Mutating a nanobody against a Streptomyces WhiB family regulator

Target, a WhiB family transcriptional regulator from Streptomyces: MSETRGIATAQMPNWRTLAACADVVDPDVMFPKPSDAAGTARAKAVCSHCPVRDLCLADALADEGGKTKDRRHGVLGGLTPAQRYGLYNRLRMRQKKQAAA

Starting nanobody, numbered sequentially along the chain: QVQLQESGGGLVQPGGSLRLSCAASGSLGITIAWGWYRQTPGNQRELVATITITGITTYADSLKGRFTISRENAENTVYLQMNSLKPEDTAIYYCKYETLGDSDDYEDYWGQGTQVTVSS

Computed backbone of the complex, before any changes:
């Protein structure tokens, strides 16, 4: 009933309940094997219009920190473990370049 | 597929303030970062400020805290608050949107630019 601000604001301790994947009957849908291209596409499709996708991705990156790709799991924020590892490295290299300038 | 709409430029007196906005629409990929750049005639575009999906900001050293970049997550919009404007801030300001598309390709999109003129 209280709709005073955006869904993913600071007043949203349960923002994960708004995620598109919260409606998925089988939670393993979000954990396809790396070799399962169709499963990966299905998981990404769940995320594609998720209202909290960017928040989910930012939260996953913060939680995972510097983990290698094999220590990341599931499709989160529309990205696979390998893609999140790649994004982590890109963001880290951006910071290094900007600090050196 | 991605369109950027810049606004907020114009003519202002030295010491004045302006707030630039840039909104992204269309087939948005996953947002990586936003940036503001500026360009004067005969020079390359130079960095003004950036903000990443994780909220990390950077600024060109020459700005000395006069400019602030921010983003509005719900509206896919980035802002640049420019205070204490000087004639040397006169330039075309460009919005940059950095994204990761469905094909795992990083893509950069640029706005058409908005003119900021600080009269001496």
């Amino acid at each position: 009933m209280s709709e005073t601000r955006g869904i993913a604001t600071a007043q949203m301790p349960n923002w994960r309940t708004l995620a598109a994947c919260a409606d998925v009957v089988d939670p393993d849908v979000m954990f396809p094997k790396p070799s399962d291209a169709a499963g990966t596409a299905r998981a990404k499709a769940v995320c594609s219009h998720c209202p909290v996708r960017d928040l989910c991705l930012a939260d996953a990156l913060a939680d995972e920190g510097g983990k290698t790709k094999d220590r990341r799991h599931g499709v989160l924020g529309g990205l696979t473990p390998a893609q999140r590892y790649g994004l982590y490295n890109r963001l880290r290299m951006r910071q290094k370049k900007q600090a050196a300038a | 597929q991605v369109q950027l709409q810049e606004s907020g430029g114009g003519l202002v007196q030295p010491g004045g303030s302006l707030r630039l906005s840039c909104a992204a629409s269309g087939s948005l990929g996953i947002t990586i970062a936003w940036g503001w750049y500026r360009q004067t005639p005969g020079n390359q575009r130079e960095l003004v400020a950036t903000i990443t999906i994780t909220g990390i900001t950077t600024y060109a050293d020459s700005l000395k805290g006069r400019f602030t970049i921010s983003r509005e997550n719900a509206e896919n919009t980035v802002y640049l608050q420019m205070n204490s404007l000087k004639p040397e801030d006169t330039a075309i300001y460009y919005c940059k949107y950095e994204t990761l598309g469905d094909s795992d390709d990083y893509e950069d999109y640029w706005g058409q630019g908005t003119q900021v003129t600080v009269s001496s």

All structures and binding changes here were computed, and none was measured in the lab.

In the first trial, Thr50→Ile and Ile53→His, both in the binder's CDR2, were predicted to weaken binding greatly. Thr50 had only grazed target Arg94 and Gln98, while Ile53 had packed against target Asp54 and Leu57. The variant could not be placed reliably, so any explanation is tentative, but a polar ring may be a poor substitute for an aliphatic side chain there. The starting design remained the template, the best design so far.

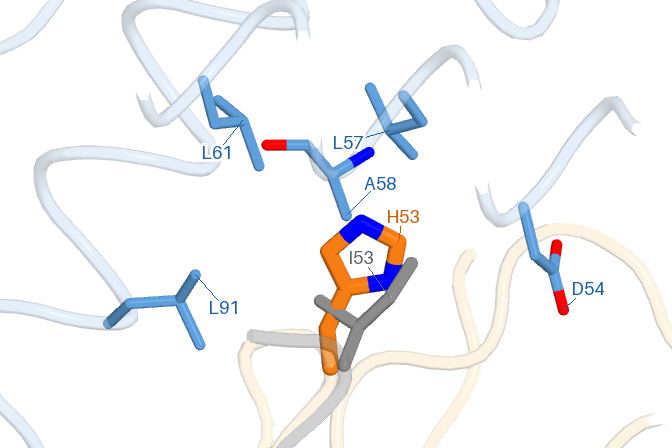
Ile53→His on the template's pose near target Asp54, Leu57 and Leu61, with the old side chain gray, the new one orange and target residues blue. Dashes in these pictures mark polar contacts in a single prediction; the description keeps to bonds found in a majority of the models.

With Thr31→Ser in CDR1 and Leu100→Lys in CDR3, the complex was expected to form about as readily. Ser31 brushed target Asp54 as threonine had, and Lys100 still lay against target Leu79, probably using the hydrocarbon part of its side chain in place of leucine. Neither mutation was kept.

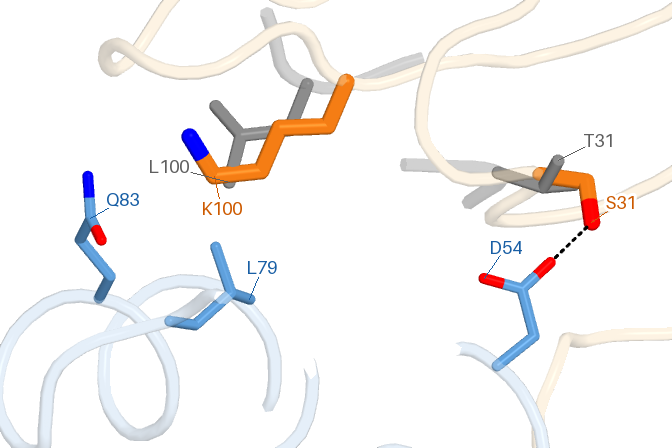
Leu100→Lys and Thr31→Ser with target Asp54, Leu79 and Gln83.

Taken together, Ala33→Asp in CDR1 and Glu98→Gln in CDR3 appeared to disfavor binding in the model. Glu98 had formed a salt bridge with target Arg94. Asp33 took over that partner, which alanine had hardly reached, while Gln98 hydrogen-bonded to target Arg90. An acid at 33 was perhaps no equivalent for one at 98, and the template stood.

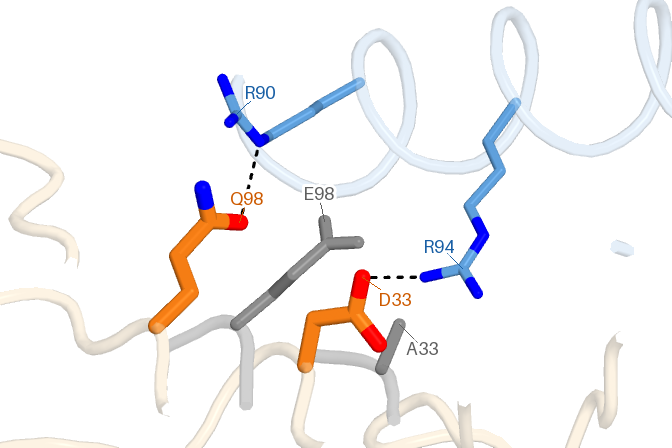
Glu98→Gln and Ala33→Asp with target Arg90 and Arg94.

When introduced into the binder, Ile30→Leu in CDR1 and Leu100→Phe impaired predicted binding. Leu30 kept isoleucine's contacts with target Arg53 and Leu79 and added Leu57, while Phe100 extended from target Leu79 to Gln83. These broader contacts did not explain the loss, and the pair was dropped.

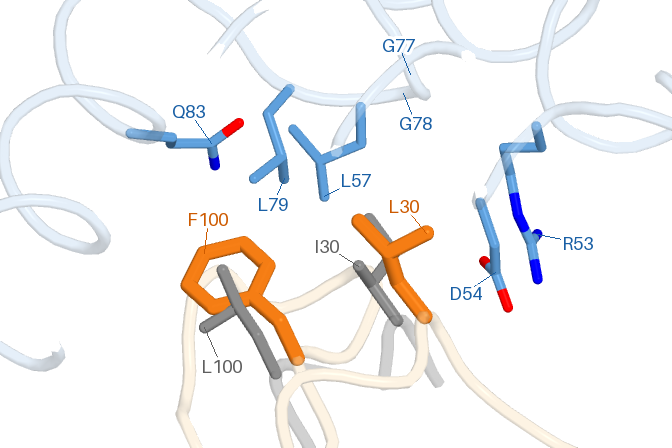
Ile30→Leu and Leu100→Phe with target Arg53, Leu57, Leu79 and Gln83.

Where Thr54→Phe in CDR2 and Tyr106→Glu in CDR3 were made, predicted affinity fell sharply. Thr54 had rested on target Leu61 and Tyr106 on target Arg90, but the variant had no dependable pose. Phenylalanine may have been too large, or glutamate, despite its complementary charge, may have lacked the flat surface that tyrosine offers an arginine. Both were discarded.

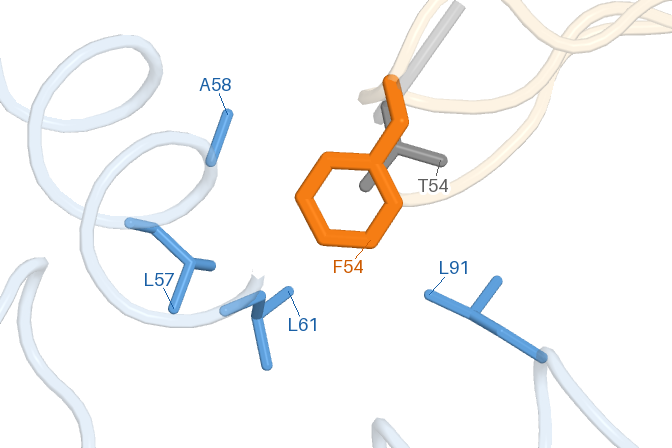
Thr54→Phe on the template's pose near target Leu57, Ala58, Leu61 and Leu91.

Ile32→Pro in CDR1 and Ile53→Leu were predicted to weaken binding. Pro32 still met target Leu87, and Leu53 still met target Asp54 and Leu57, so the contacts gave no clear cause. Both mutations removed a β-branched side chain, and proline also constrains the backbone, which might have altered the fit. The template was unchanged.

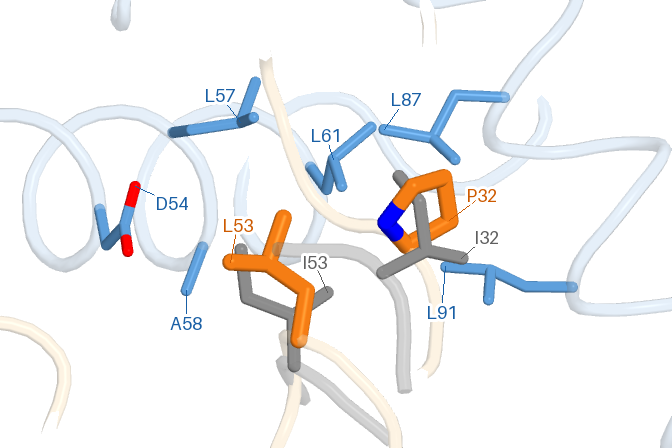
Ile53→Leu and Ile32→Pro with target Asp54, Leu57 and Leu87.

After Thr50→Ile and Asp104→Lys in CDR3, the complex was expected to form less readily. Ile50 stayed at the fringe of target Arg94 and Gln98, whereas Lys104 lost aspartate's hydrogen bond to target Gln83. That loss, or the charge reversal near a basic surface, was a plausible cause, and the pair was set aside. Since Ile50 allowed a pose here, His53 became the likelier source of trouble in the first trial.

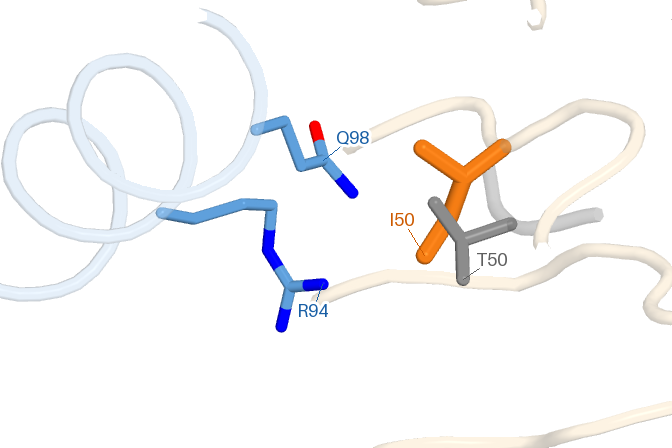
Thr50→Ile with target Arg94 and Gln98.

As a pair, the CDR2 mutations Ile53→Tyr and Ile56→Leu appeared to disfavor modelled binding strongly. The isoleucines had packed on target Asp54 and Leu57, and on target Gln95, respectively. No trustworthy pose emerged, though this and the histidine result suggested little room for a ring at 53. Neither was retained.

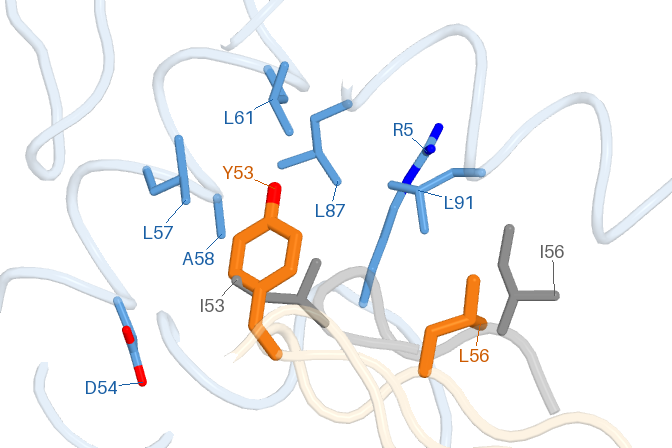
Ile53→Tyr and Ile56→Leu with target residues including Asp54, Leu57 and Leu91.

Introduced into the binder, Thr52→Glu in CDR2 and Asp104→Gln had little effect on predicted binding. Glu52 kept threonine's packing on target Leu91 and added a salt bridge to Arg94 and a hydrogen bond to Gln95. Gln104 preserved the hydrogen bond to target Gln83. New polar bonds must repay the cost of shedding water, which may be why the pair did not displace the template.

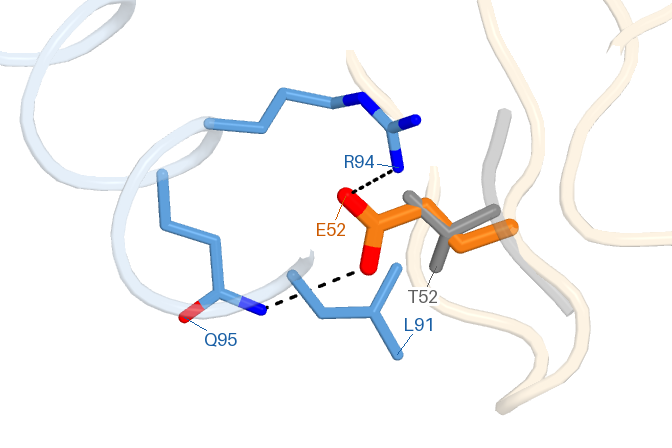
Thr52→Glu with target Leu91, Arg94 and Gln95.

Where Ile56→Thr and Thr58→Asn were made in CDR2, predicted affinity climbed. Thr56 gave up isoleucine's packing on target Gln95, and Asn58 stayed against target Gln98 without threonine's hydrogen bond. The contacts did not account for the gain, although they suggested that both lost interactions were dispensable. This variant became the template.

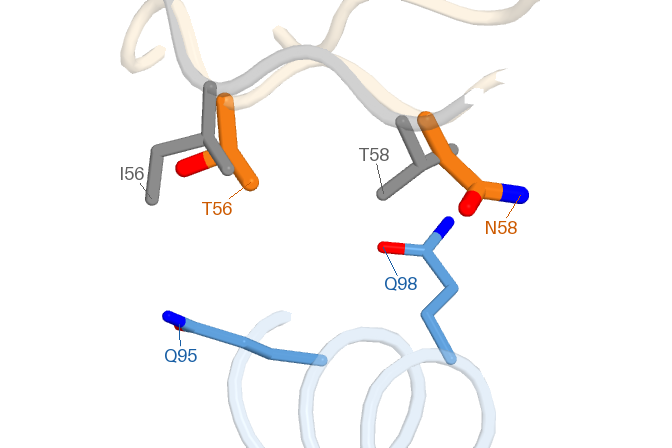
Thr58→Asn and Ile56→Thr with target Gln95 and Gln98.

Ile30→Val and Ile53→Val were predicted to improve binding. In the new template, Ile30 had touched target Arg53, Gly78 and Leu79, whereas Val30 concentrated on Leu79. Val53 met target Asp54 as well as Leu57, where Ile53 now met only the leucine. Valine keeps β-branching with less bulk, which may have let the loops seat better. Both were carried forward.

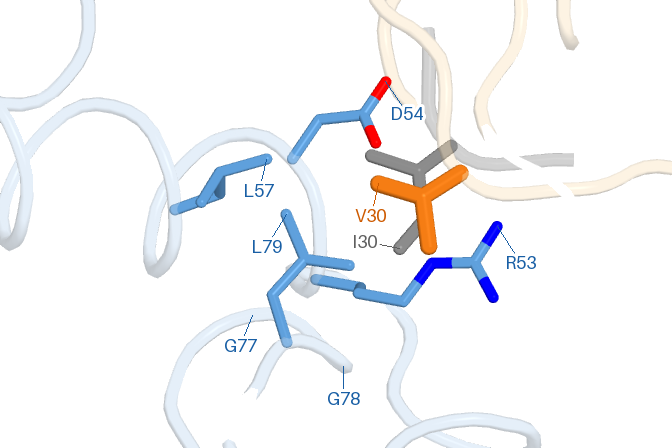
Ile30→Val with target Arg53, Gly78 and Leu79.

With Ile32→Val and Glu98→Ser, the complex was expected to form far less readily. Ile32 had packed on target Leu87, and Glu98 had paired with target Arg94. The variant's placement was uncertain, but a short, neutral serine cannot make that salt bridge, making it the more obvious suspect. The template stayed as it was.

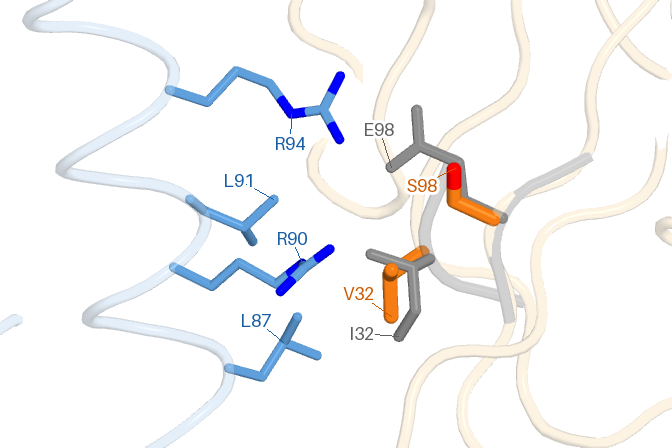
Ile32→Val and Glu98→Ser on the template's pose near target Leu87, Arg90, Leu91 and Arg94.

In combination, Val30→Arg and Val53→Ile appeared to disfavor binding heavily in the model. Arg30 left valine's partner, target Leu79, and lay against Gly78 and Arg53, bringing positive charges together. Ile53 kept the contacts with target Asp54 and Leu57 and had served in earlier templates, so repulsion at 30 was the likelier cause. The valines stayed.

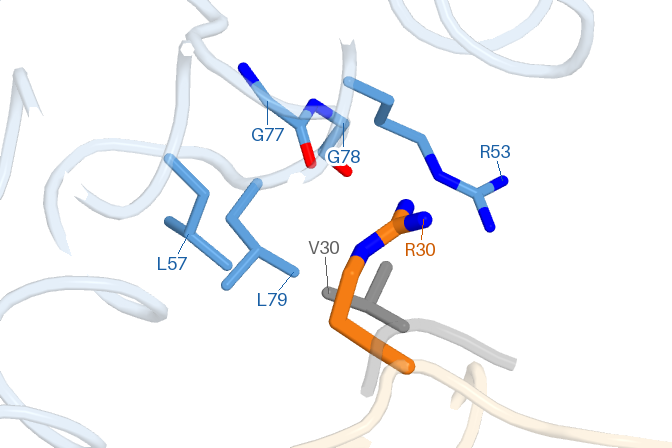
Val30→Arg with target Arg53, Gly78 and Leu79.

When placed in the binder, Thr52→Ser and Leu100→Tyr impaired predicted binding. Lacking threonine's methyl group, Ser52 hardly reached target Leu91. Tyr100 kept the contact with target Leu79 and also packed on and hydrogen-bonded to Gln83. Either the lost packing or the bulky ring could have outweighed that addition, and the pair was rejected.

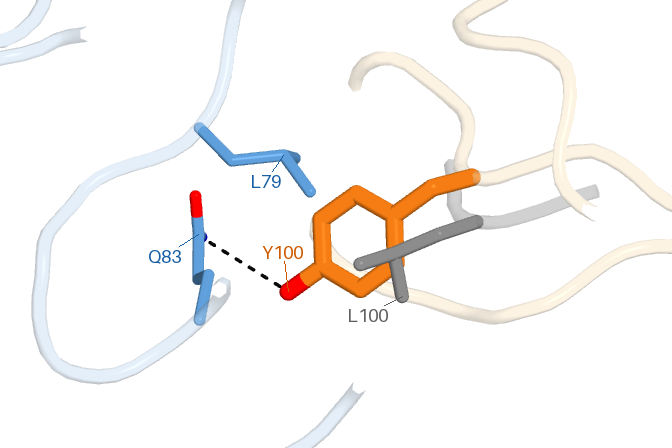
Leu100→Tyr with target Leu79 and Gln83.

Where Val30→Asn and Thr31→Ala were made, predicted affinity was roughly preserved. Asn30 lost the packing on target Leu79 and only skimmed Arg53. Ala31 exchanged threonine's light contact with target Asp54 and Leu57 for a backbone hydrogen bond to Arg53, and the backbone of binder Gly101 bonded to target Gln83. These changes may have offset one another, and the template was retained.

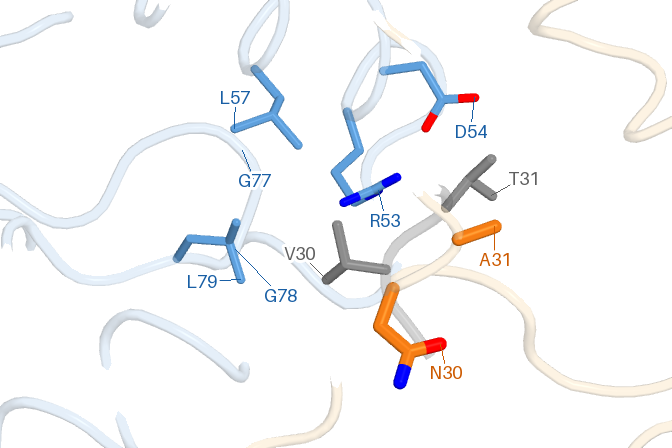
Val30→Asn and Thr31→Ala with target Arg53, Asp54, Leu57 and Leu79.

Gly29→Val in CDR1 and Tyr106→Asn were predicted to weaken binding. Val29 lost glycine's backbone hydrogen bond to target Arg53, and Asn106 replaced tyrosine's packing on target Arg90 with a hydrogen bond. The loop may have needed glycine's flexibility, or the arginine may have preferred an aromatic face. Neither mutation was adopted.

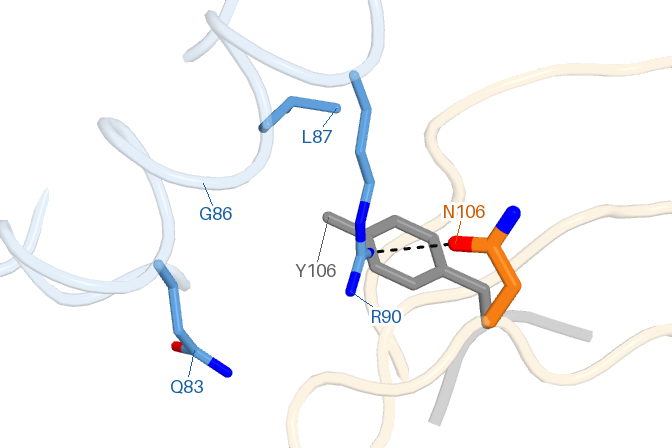
Tyr106→Asn with target Gln83, Leu87 and Arg90.

After Gly55→Glu in CDR2 and Asp102→Asn in CDR3, the complex was expected to form about as readily, although the pose shifted. Gly55 had lacked a steady partner, and Glu55 only brushed target Arg5 and Gly6. Asn102 grazed target Lys44, as aspartate had, and also Gln83. Both positions seemed peripheral, and the template did not change.

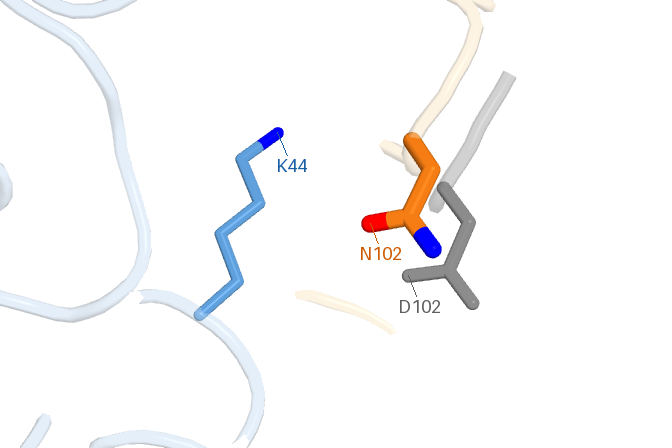
Asp102→Asn with target Lys44.

Taken together, Ile32→Val and Leu100→Ile appeared to favor binding in the model. Val32 still packed on target Leu87 and Ile100 on target Leu79. Elsewhere, binder Thr31 gained a hydrogen bond to target Asp54, and binder Asp104 a salt bridge to target Lys44, so small changes in shape may have settled the neighboring residues. Both mutations entered the template. The tolerance of Val32 also pointed to Ser98 as the problem in their earlier pairing.

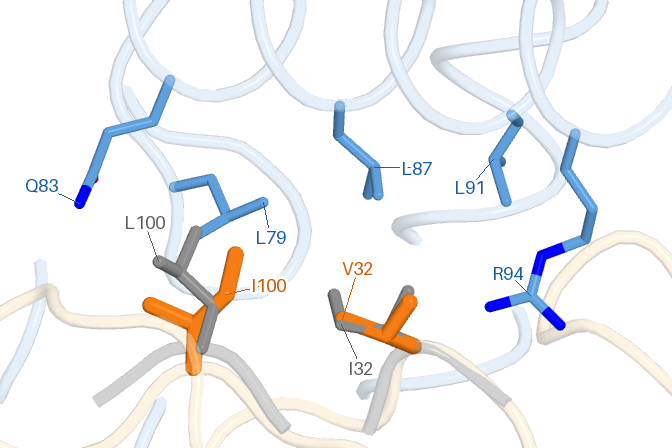
Ile32→Val and Leu100→Ile with target Leu79, Gln83 and Leu87.

Once introduced into the binder, Gly29→Tyr and Val32→Ile impaired predicted binding. Tyr29 kept the backbone hydrogen bond to target Arg53, and Ile32 still met target Leu87. However, binder Thr31 lost its bond to target Asp54, and binder Thr54 its packing on target Leu61. Added bulk at either position may have nudged the loops away, and the pair was not kept.

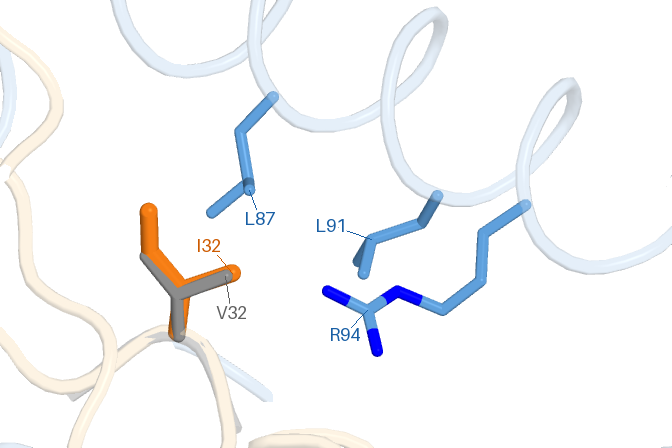
Val32→Ile with target Leu87, Leu91 and Arg94.

The best design carried Ile30→Val, Ile32→Val, Ile53→Val, Ile56→Thr, Thr58→Asn and Leu100→Ile. It had a confidently modelled interface and was predicted to bind far better than the start.

Final sequence: QVQLQESGGGLVQPGGSLRLSCAASGSLGVTVAWGWYRQTPGNQRELVATITVTGTTNYADSLKGRFTISRENAENTVYLQMNSLKPEDTAIYYCKYETIGDSDDYEDYWGQGTQVTVSS

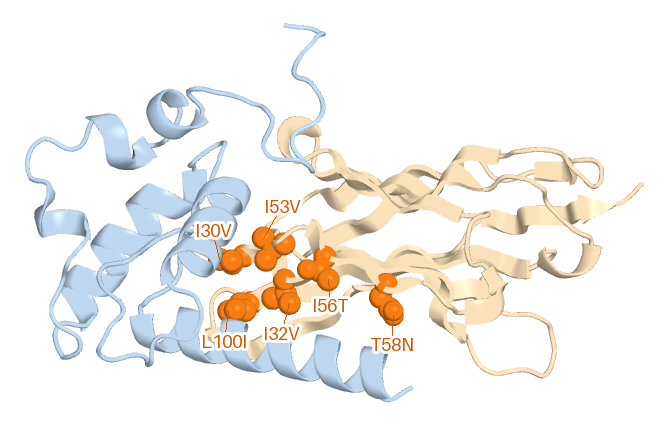
The final complex, with the target pale blue, the binder pale orange and side chains that differ from the start as orange spheres.

Against this target, the predictions favor compact, β-branched side chains on its leucines: binder Val30 and Ile100 on Leu79, Val32 on Leu87, Val53 on Leu57, Thr54 on Leu61 and Thr52 on Leu91. Around that packing they favor matched polar partners, with binder Glu98 at target Arg94, Asp104 at Lys44 and Gln83, and Thr31 and the unmutated framework Arg71 at Asp54. They also favor keeping binder Tyr106 against target Arg90 and Gly29 beside target Arg53, with the small polar Thr56 and Asn58 at the edge.

The predictions argue against rings at binder positions 53, 54 and 100, positive charge at 30 or 104, bulk at 29, and loss of the acid at 98 or the aromatic at 106. Because every mutation was tried in a pair, these preferences remain inferences. Overall, the predictions favor a close fit from modest side chains over simply adding contacts.